The starting design is a 116-residue nanobody directed at a DUF3368 domain-containing protein from a Chloroflexota bacterium. Nothing here has been measured: both the structures and the outcomes are computed predictions.

Target sequence: MDFGLQAGYPDALELERLLRSGAITVEKAQPADPPFEMVVAAYGVEPGDAEILRLCRNIPEYDYVVVDDRLLYLILHRFSMRPVFLPDLIVALVRNGAITQEMGEKLLQIMRPRYRAGFIEHAIQMLKGVL

Starting design: QVQLVESGGGLVQPRGSLRLSCAASGFTEDILGLSWYRQAPGKEREMVSTIFFGTKGTNYSDSVKGRFTISRDNAKNTVYLHMNSLKPEDTAVYYCNAFVGFGFPWGQGTQVTVSS

Co-folded model of the target and the binder:
């Protein structure tokens, strides 16, 4: 398991470069077994979230699935699929010494527009040791 | 939900040793790592040491490097802080804090007092 996340916000050119290098891959999930698919449909999640659930169901080995959505986190947790919430992962990486506190704070600030402010502020205060 | 209970605190002479324990119960399979923090009177809470369960990676604050060791007993869902060469400035309430994928539950703390 590698907790050393790279700081930054990739743009389309950087993403294309990473894909060409093989550093990341694009995967499309195949439908899983019918009982699983019935439950996924009942949750009514967005198509991208359903793809994540199918990938976790079908991939034989992986360490963790990092998610940026609280509802998807809870669903994955109920399936025992080892989810990790991204703002809290940043805190953990600072604690591990994989990134500096300054870098962790910068990453959380970049994430602010995507999350409810409470999640980001809570994570920032955890980095500072206050909460 | 994860519950953490610290133990092993007490009064100790300078240059002495102490072993703190953080016992986890509840959804212990959710725990991905654990940190020890401490808070001395009138001071802010500070990180002491961290262990990640998957990589077994450890981290220490500069003030305790070489004197303290963090370790884990998987079978007992317990993380230890072995404290050696204790100094009066190590006097504090020691807390464990877990990383459970979403959130950071705290224990209630155990007092360590190093006499002068």
């Amino acid at each position: 398991m590698d907790f050393g996340l790279q700081a930054g916000y990739p743009d389309a050119l950087e993403l294309e470069r990473l894909l060409r290098s093989g550093a990341i891959t694009v995967e499309k999930a195949q439908p899983a077994d019918p009982p699983f698919e019935m439950v996924v449909a009942a949750y009514g999640v967005e198509p991208g979230d359903a793809e994540i659930l199918r990938l976790c169901r079908n991939i034989p080995e992986y360490d963790y699935v990092v998610v940026d959505d609280r509802l998807l986190y809870l669903i994955l947790h109920r399936f025992s699929m080892r989810p990790v919430f991204l703002p809290d992962l940043i805190v953990a990486l600072v604690r591990n010494g994989a990134i500096t506190q300054e870098m962790g704070e910068k990453l959380l600030q970049i994430m602010r527009p995507r999350y409810r402010a409470g999640f980001i502020e809570h994570a920032i205060q955890m980095l500072k040791g206050v909460l | 939900q994860v519950q953490l209970v610290e133990s092993g605190g007490g009064l100790v002479q300078p240059r002495g040793s102490l072993r703190l324990s953080c016992a986890a119960s509840g959804f212990t399979e959710d725990i991905l790592g654990l940190s020890w923090y401490r808070q001395a009177p009138g001071k802010e809470r500070e990180m002491v040491s961290t262990i990640f369960f998957g990589t077994k990676g450890t981290n220490y604050s500069d003030s305790v490097k070489g004197r303290f060791t963090i370790s884990r007993d998987n079978a007992k869902n317990t993380v230890y802080l072995h404290m050696n060469s204790l100094k009066p400035e190590d006097t504090a309430v020691y807390y464990c804090n877990a990383f459970v994928g979403f959130g950071f539950p705290w224990g209630q703390g155990t007092q360590v007092t190093v006499s002068s």

Residues are numbered sequentially along each chain, not by an antibody scheme. The binder's CDR3 lies against a short target strand, Pro83 to Phe85, and reaches the helices on either side. Binder Phe102 faces target Arg70 and Tyr73, while binder Phe99 and Phe104 cover the target helix running from Asp88 to Asn96. CDR2 and nearby framework residues meet the end of that helix, and CDR1 touches target Tyr64 and His77.

Each trial mutates the template, meaning the best design so far.

## Trial 1: Phe52 and Gly101

The binder gets valine in place of Phe52, which rests on target Ala92 and Asn96, and asparagine in place of Gly101, whose backbone hydrogen-bonds to that of target Phe85. The variant is predicted to bind far worse and is dropped. It has no reliable pose, and the two mutations cannot be judged separately.

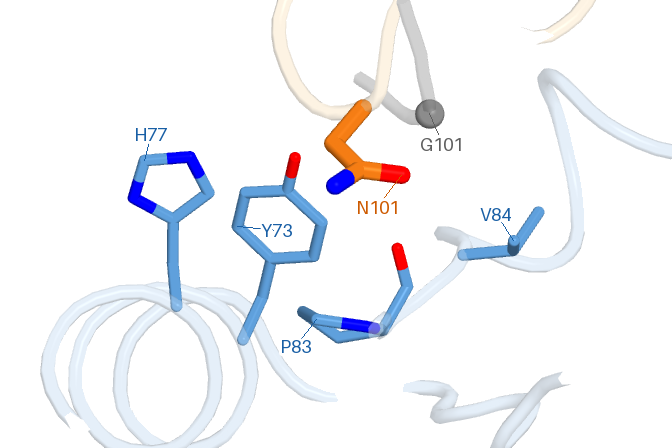
Asparagine in place of Gly101, laid onto the template's pose, with the old residue gray, the new one orange and target Tyr73, His77, Pro83 and Val84 blue. Dashes in these pictures mark polar contacts in a single prediction; a bond that most other predictions lack is treated as absent in the text.

## Trial 2: Leu32 and Phe102

This trial puts tyrosine in place of Leu32, which touches target Tyr64, and methionine in place of Phe102, which sits among target Arg70, Tyr73, Phe85 and Phe119. The pair is predicted to be beneficial, and both enter the template.

Tyr32 lies against target Val84 and hydrogen-bonds to the backbone of target Arg82 and Pro83. Met102 keeps the old ring's neighbours and adds a backbone hydrogen bond to target Tyr73. The gain could come from the new hydroxyl, the flexibility of methionine, or both.

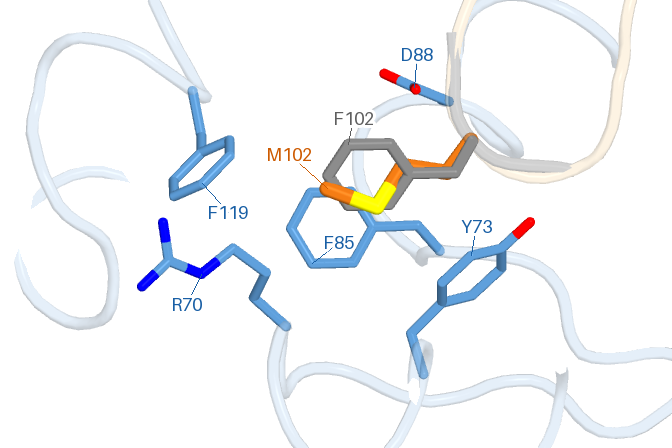
Methionine in place of Phe102, with target Arg70, Tyr73, Phe85 and Phe119.

## Trial 3: Phe52 and Thr58

The mutations are leucine in place of Phe52, which lies by target Ala92 and Asn96, and histidine in place of Thr58, which has no consistent target partner. By the model, this design is much less likely to bind, so the template stands. No dependable complex emerges to show which change matters.

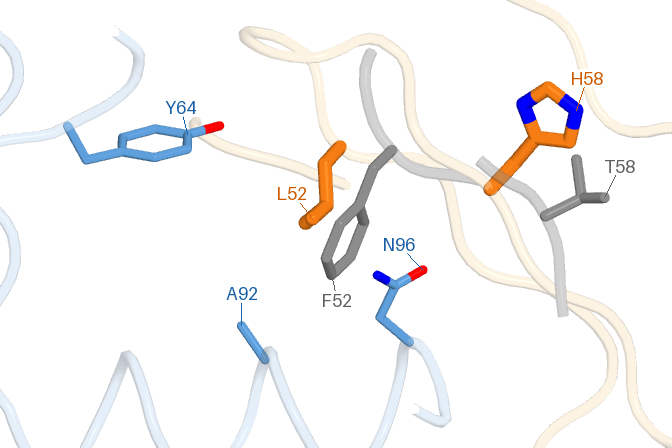
Leucine in place of Phe52 and histidine in place of Thr58, with target Tyr64, Ala92 and Asn96.

## Trial 4: Ser35

Tyrosine goes in place of Ser35, a CDR1 residue that only grazes target Arg95. The mutation is predicted to be helpful and is kept.

Tyr35 presses against target Ala92 and Arg95 and hydrogen-bonds to the Ala92 backbone. It probably spans a gap that serine is too short to cross. Nearby, binder Thr50 gains a hydrogen bond to target Asn96 and binder Phe99 reaches target Leu89, while binder Tyr37 and Asn59 give up contacts with the helix end.

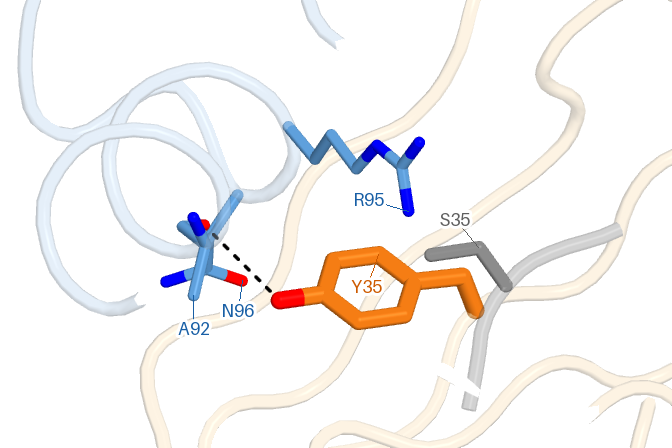
Tyrosine in place of Ser35, with target Ala92, Arg95 and Asn96.

## Trial 5: Phe104

Here the binder has leucine in place of Phe104, whose ring covers target Asp88, Val91, Ala92, Arg95 and Met126. This is expected to be a much weaker binder and is set aside.

The contacts do not readily explain it. Leu104 touches the same residues and adds a backbone hydrogen bond to target Arg95, although binder Met102 loses its bond to target Tyr73. A broad, flat ring may fit this helix face more closely than a branched chain.

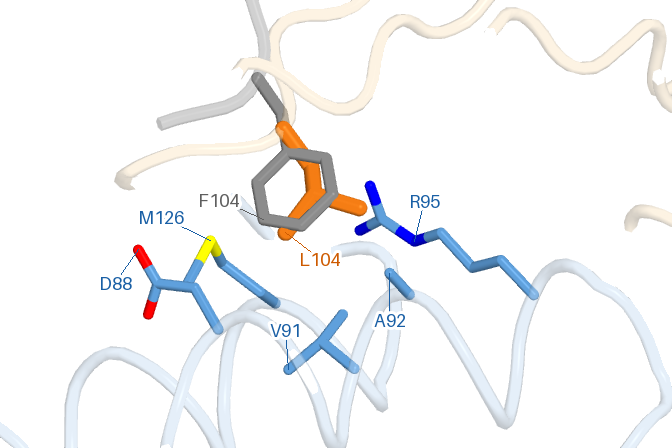
Leucine in place of Phe104, with target Asp88, Val91, Ala92, Arg95 and Met126.

## Trial 6: Gly101 and Met102

Leucine in place of Gly101, the backbone partner of target Phe85, comes with phenylalanine in place of Met102, which contacts target Arg70, Tyr73, Phe85 and Phe119. The combination is predicted to be strongly deleterious, and neither mutation is retained.

The binder cannot be placed with any certainty. Since the starting design accommodates Phe102, suspicion falls mainly on losing the glycine, though this trial does not isolate it.

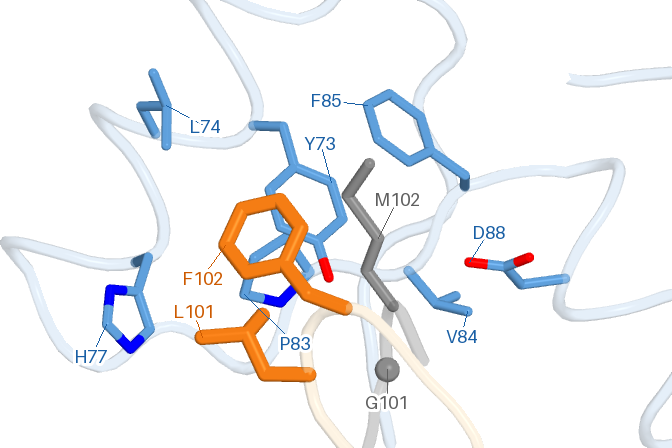
Leucine in place of Gly101 and phenylalanine in place of Met102, with target Tyr73, His77, Val84 and Phe85.

## Trial 7: Phe52 and Thr55

CDR2 receives leucine in place of Phe52, which now touches target Ala92, Leu93 and Asn96, and isoleucine in place of Thr55, which makes no lasting contact. The result is predicted to bind better and becomes the template.

Leu52 keeps the ring's partners, and Ile55 brushes target Tyr64 and Leu93. Binder Tyr35 gains contact with target Asn96, while binder Tyr32 loses its bond to target Arg82. A better hydrophobic fit around target Leu93 is plausible, but neither mutation can take the credit alone. Leucine's acceptance here suggests that the loss in trial 3 comes from His58 or from the different template.

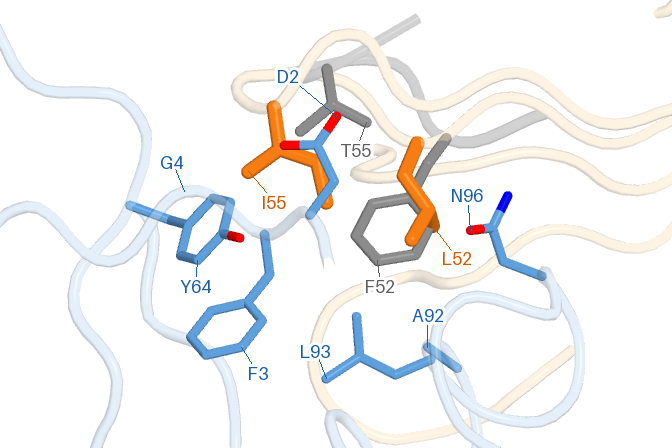
Leucine in place of Phe52 and isoleucine in place of Thr55, with target Tyr64, Ala92, Leu93 and Asn96.

## Trial 8: Gly101 and Phe104

This variant carries lysine in place of Gly101, which pairs with target Phe85, and methionine in place of Phe104, which covers the target surface around Val91 and Met126. Together they are predicted to be very harmful, and the template is unchanged. No trustworthy pose results. Crowding at the strand and loss of the ring are both possible causes.

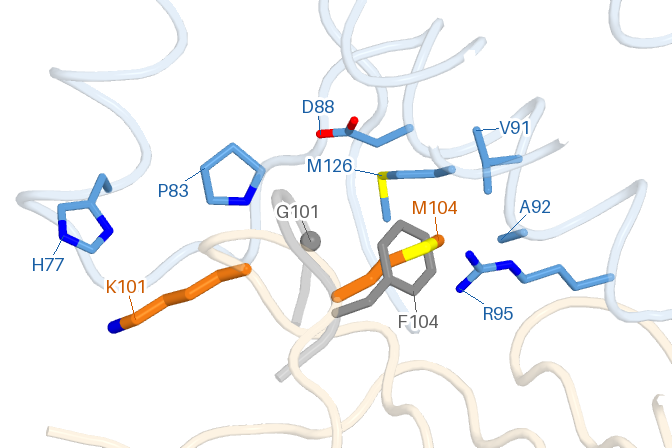
Lysine in place of Gly101 and methionine in place of Phe104, with target His77, Pro83, Val91, Arg95 and Met126.

## Trial 9: Phe99 and Val100

The trial sets tyrosine in place of Phe99, which nestles against target Val84, Asp88, Leu89 and Ala92, and aspartate in place of Val100, which skims target Tyr73. The model makes binding far less likely, and both are discarded.

Without a credible complex, the reason is conjecture. A hydroxyl may suit the largely nonpolar site poorly, or the new carboxylate may be repelled by target Asp88.

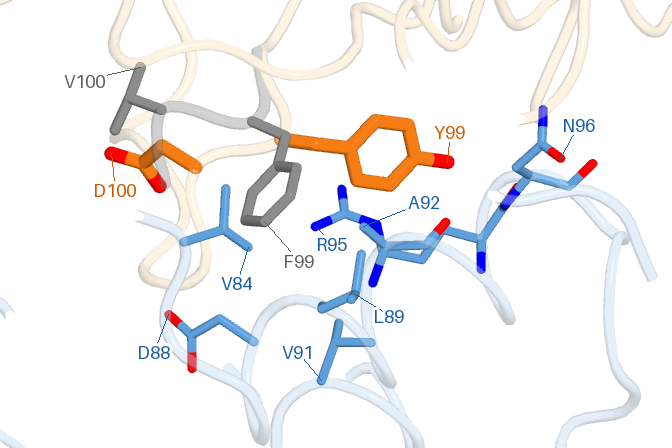
Tyrosine in place of Phe99 and aspartate in place of Val100, laid onto the template's pose, with target Val84, Asp88, Leu89 and Ala92.

## Trial 10: Ile55 and Asn97

Alanine goes in place of Ile55, in light contact with target Tyr64 and Leu93, and lysine in place of Asn97, which hydrogen-bonds to target Arg95. A far weaker binder is expected, so the template stays. The pose is unresolved, but trading a hydrogen-bond partner for a positive charge beside arginine seems the likelier problem.

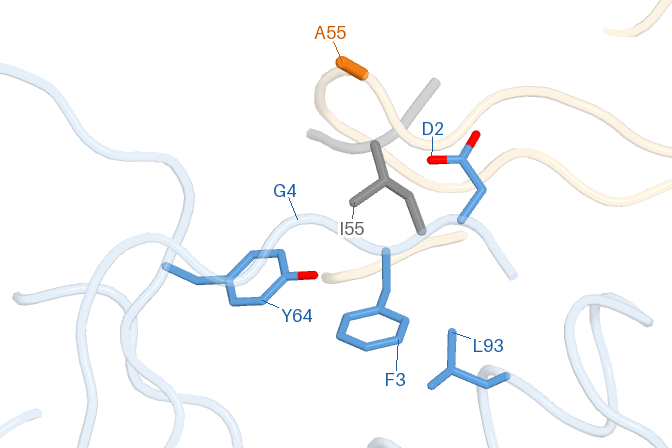
Alanine in place of Ile55, laid onto the template's pose, with target Phe3, Tyr64 and Leu93.

## Trial 11: Thr50

The mutation is leucine in place of Thr50, which touches and hydrogen-bonds to target Asn96. It is predicted to be highly deleterious and is not adopted. The model finds no convincing placement. Leucine has no hydroxyl to offer the target's amide, and its bulk may also crowd the site.

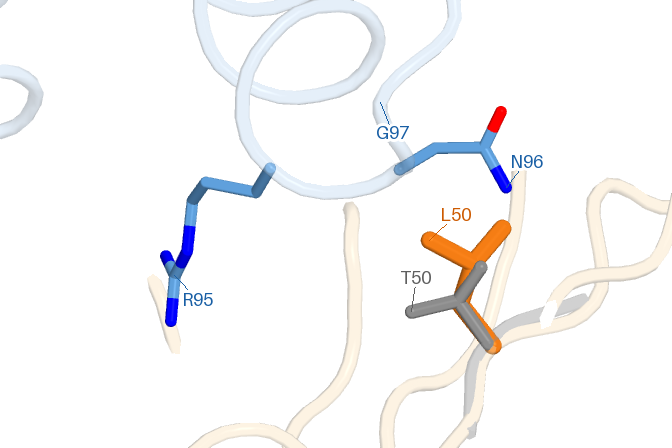
Leucine in place of Thr50, laid onto the template's pose, with target Arg95, Asn96 and Gly97.

## Trial 12: Ile55

Phenylalanine is tried in place of Ile55, which just reaches target Tyr64 and Leu93. The change is predicted to be neutral, and isoleucine stays. The ring finds target Ala98, but this position seems too peripheral for that contact to count for much.

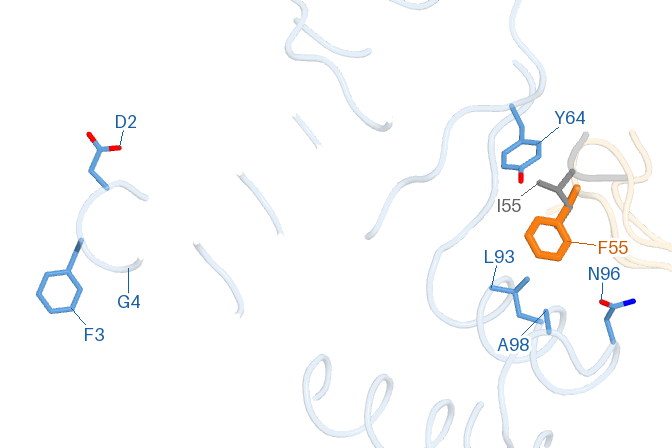
Phenylalanine in place of Ile55, with target Tyr64, Leu93, Asn96 and Ala98.

## Trial 13: Ile55 and Phe99

Valine in place of Ile55, at the fringe of target Tyr64 and Leu93, accompanies arginine in place of Phe99, which lies on target Val84, Asp88, Leu89 and Ala92. This design is predicted to bind much worse and goes no further. Its pose is uncertain. Burying a charge in a mostly hydrophobic patch probably costs more than shortening residue 55, even with target Asp88 nearby.

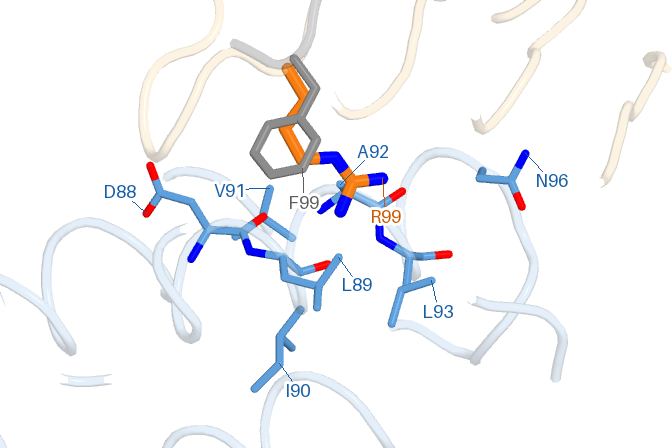
Arginine in place of Phe99, laid onto the template's pose, with target Asp88, Leu89 and Ala92.

## Trial 14: Thr50

The binder takes tyrosine in place of Thr50, the hydrogen-bond partner of target Asn96. This is predicted to be harmful, and threonine remains.

Tyr50 bonds to the backbone of target Asn96, and new hydrogen bonds appear in CDR1. However, binder Tyr35 loses its hold on target Ala92, and binder Leu52 leaves target Asn96. The large ring appears to displace well-seated neighbours.

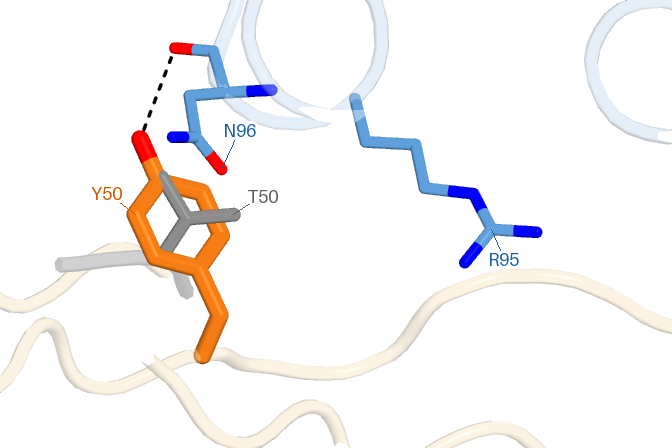
Tyrosine in place of Thr50, with target Arg95 and Asn96.

## Trial 15: Gly101

Valine stands in place of Gly101, which pairs backbone to backbone with target Phe85. The variant is expected to be a far weaker binder and is rejected.

Val101 makes a backbone hydrogen bond to target Tyr73 instead, and binder Met102 loses both its bond to that tyrosine and its contact with target Arg70 and Phe85. A side chain here seems to push the loop off the strand, which would also fit trials 1, 6 and 8.

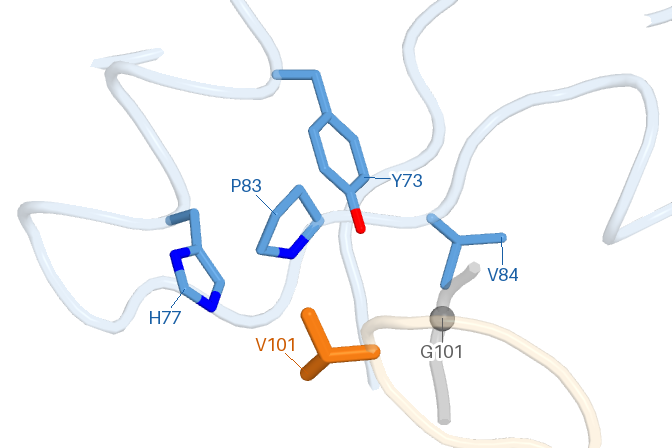
Valine in place of Gly101, with target Tyr73, His77, Pro83 and Val84.

## Trial 16: Gly54

This trial introduces phenylalanine in place of Gly54, which has only a glancing contact with target Asp63. It is predicted to be harmless but no real help, so the template keeps glycine.

Phe54 settles against target Tyr64, Leu89 and Leu93, and binder Tyr32 regains its bond to target Arg82. The contacts do not explain why no benefit follows.

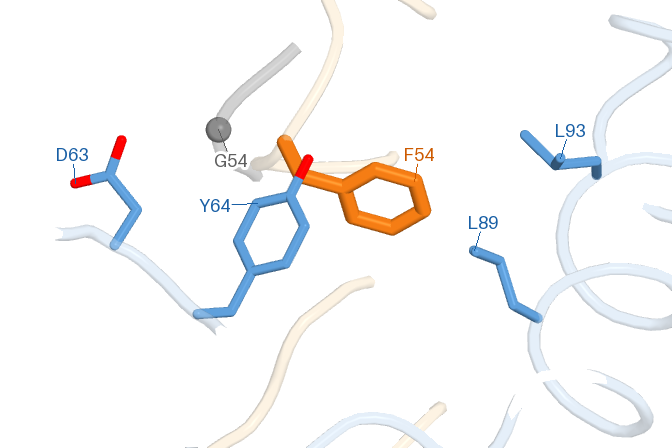
Phenylalanine in place of Gly54, with target Asp63, Tyr64, Leu89 and Leu93.

## Trial 17: Tyr35 and Phe104

Leucine goes in place of Tyr35, which bonds to target Ala92 and touches target Arg95 and Asn96, and glycine in place of Phe104, which covers the same helix and target Met126. The pair is predicted to be severely deleterious and is not carried forward. No clear pose remains, plausibly because both rings are removed from the helix, though their shares cannot be separated.

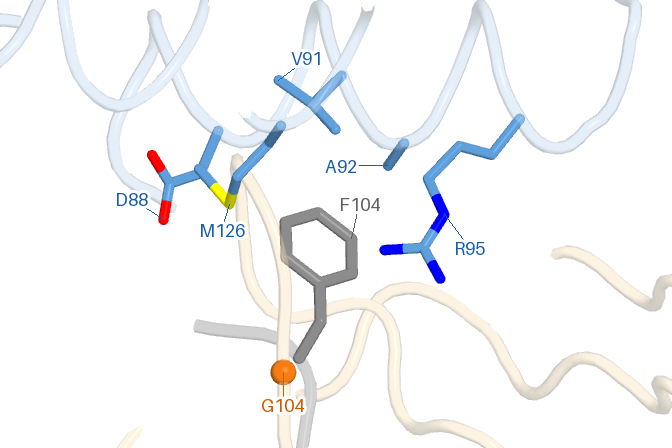
Glycine in place of Phe104, laid onto the template's pose, with target Asp88, Val91, Ala92, Arg95 and Met126.

## The resulting design

The best design overall is the template from trial 7: QVQLVESGGGLVQPRGSLRLSCAASGFTEDIYGLYWYRQAPGKEREMVSTILFGIKGTNYSDSVKGRFTISRDNAKNTVYLHMNSLKPEDTAVYYCNAFVGMGFPWGQGTQVTVSS

It differs from the start by Tyr32, Tyr35, Leu52, Ile55 and Met102 and is predicted to bind far better, although its modelled interface is only moderately certain. In the final structure, binder Asp30 forms a salt bridge with target Arg82. Binder Tyr32 lies against target Tyr64, Arg82 and Val84, without the hydrogen bonds seen in trial 2.

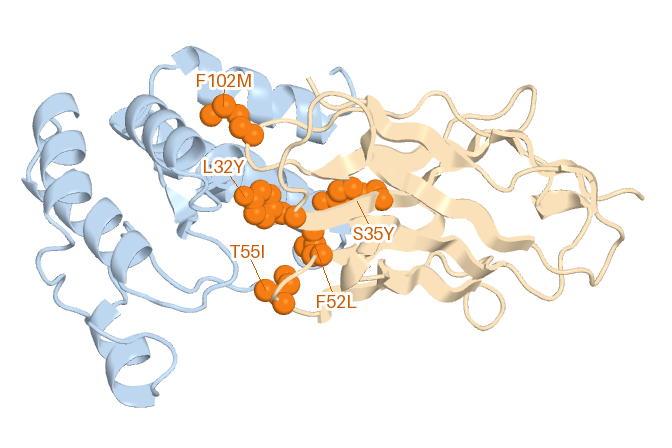
The final complex, with the target pale blue, the binder pale orange and side chains that differ from the start as orange spheres.

## What this target wants

The predictions favor a CDR3 that pairs with the backbone of target Phe85 and lays aromatic rings on the adjoining helix. In the binder, that means glycine at 101 and phenylalanine at 104, each supported by a single mutation, and probably phenylalanine at 99, which is changed only in pairs. Position 102 suits a sizeable hydrophobic side chain such as methionine.

Around target Ala92, Arg95 and Asn96, they favor binder Tyr35 for its reach and hydroxyl, a small polar threonine at 50, a hydrophobic residue such as leucine at 52, and probably neutral asparagine at 97. Binder Tyr32 accompanies a predicted gain but is never tested alone. Binder positions 54 and 55 accept phenylalanine without benefit.

By these predictions, a binder should avoid any side chain at 101, loss of the ring at 104 and bulk at 50, and, less certainly, positive charge at 97 or 99.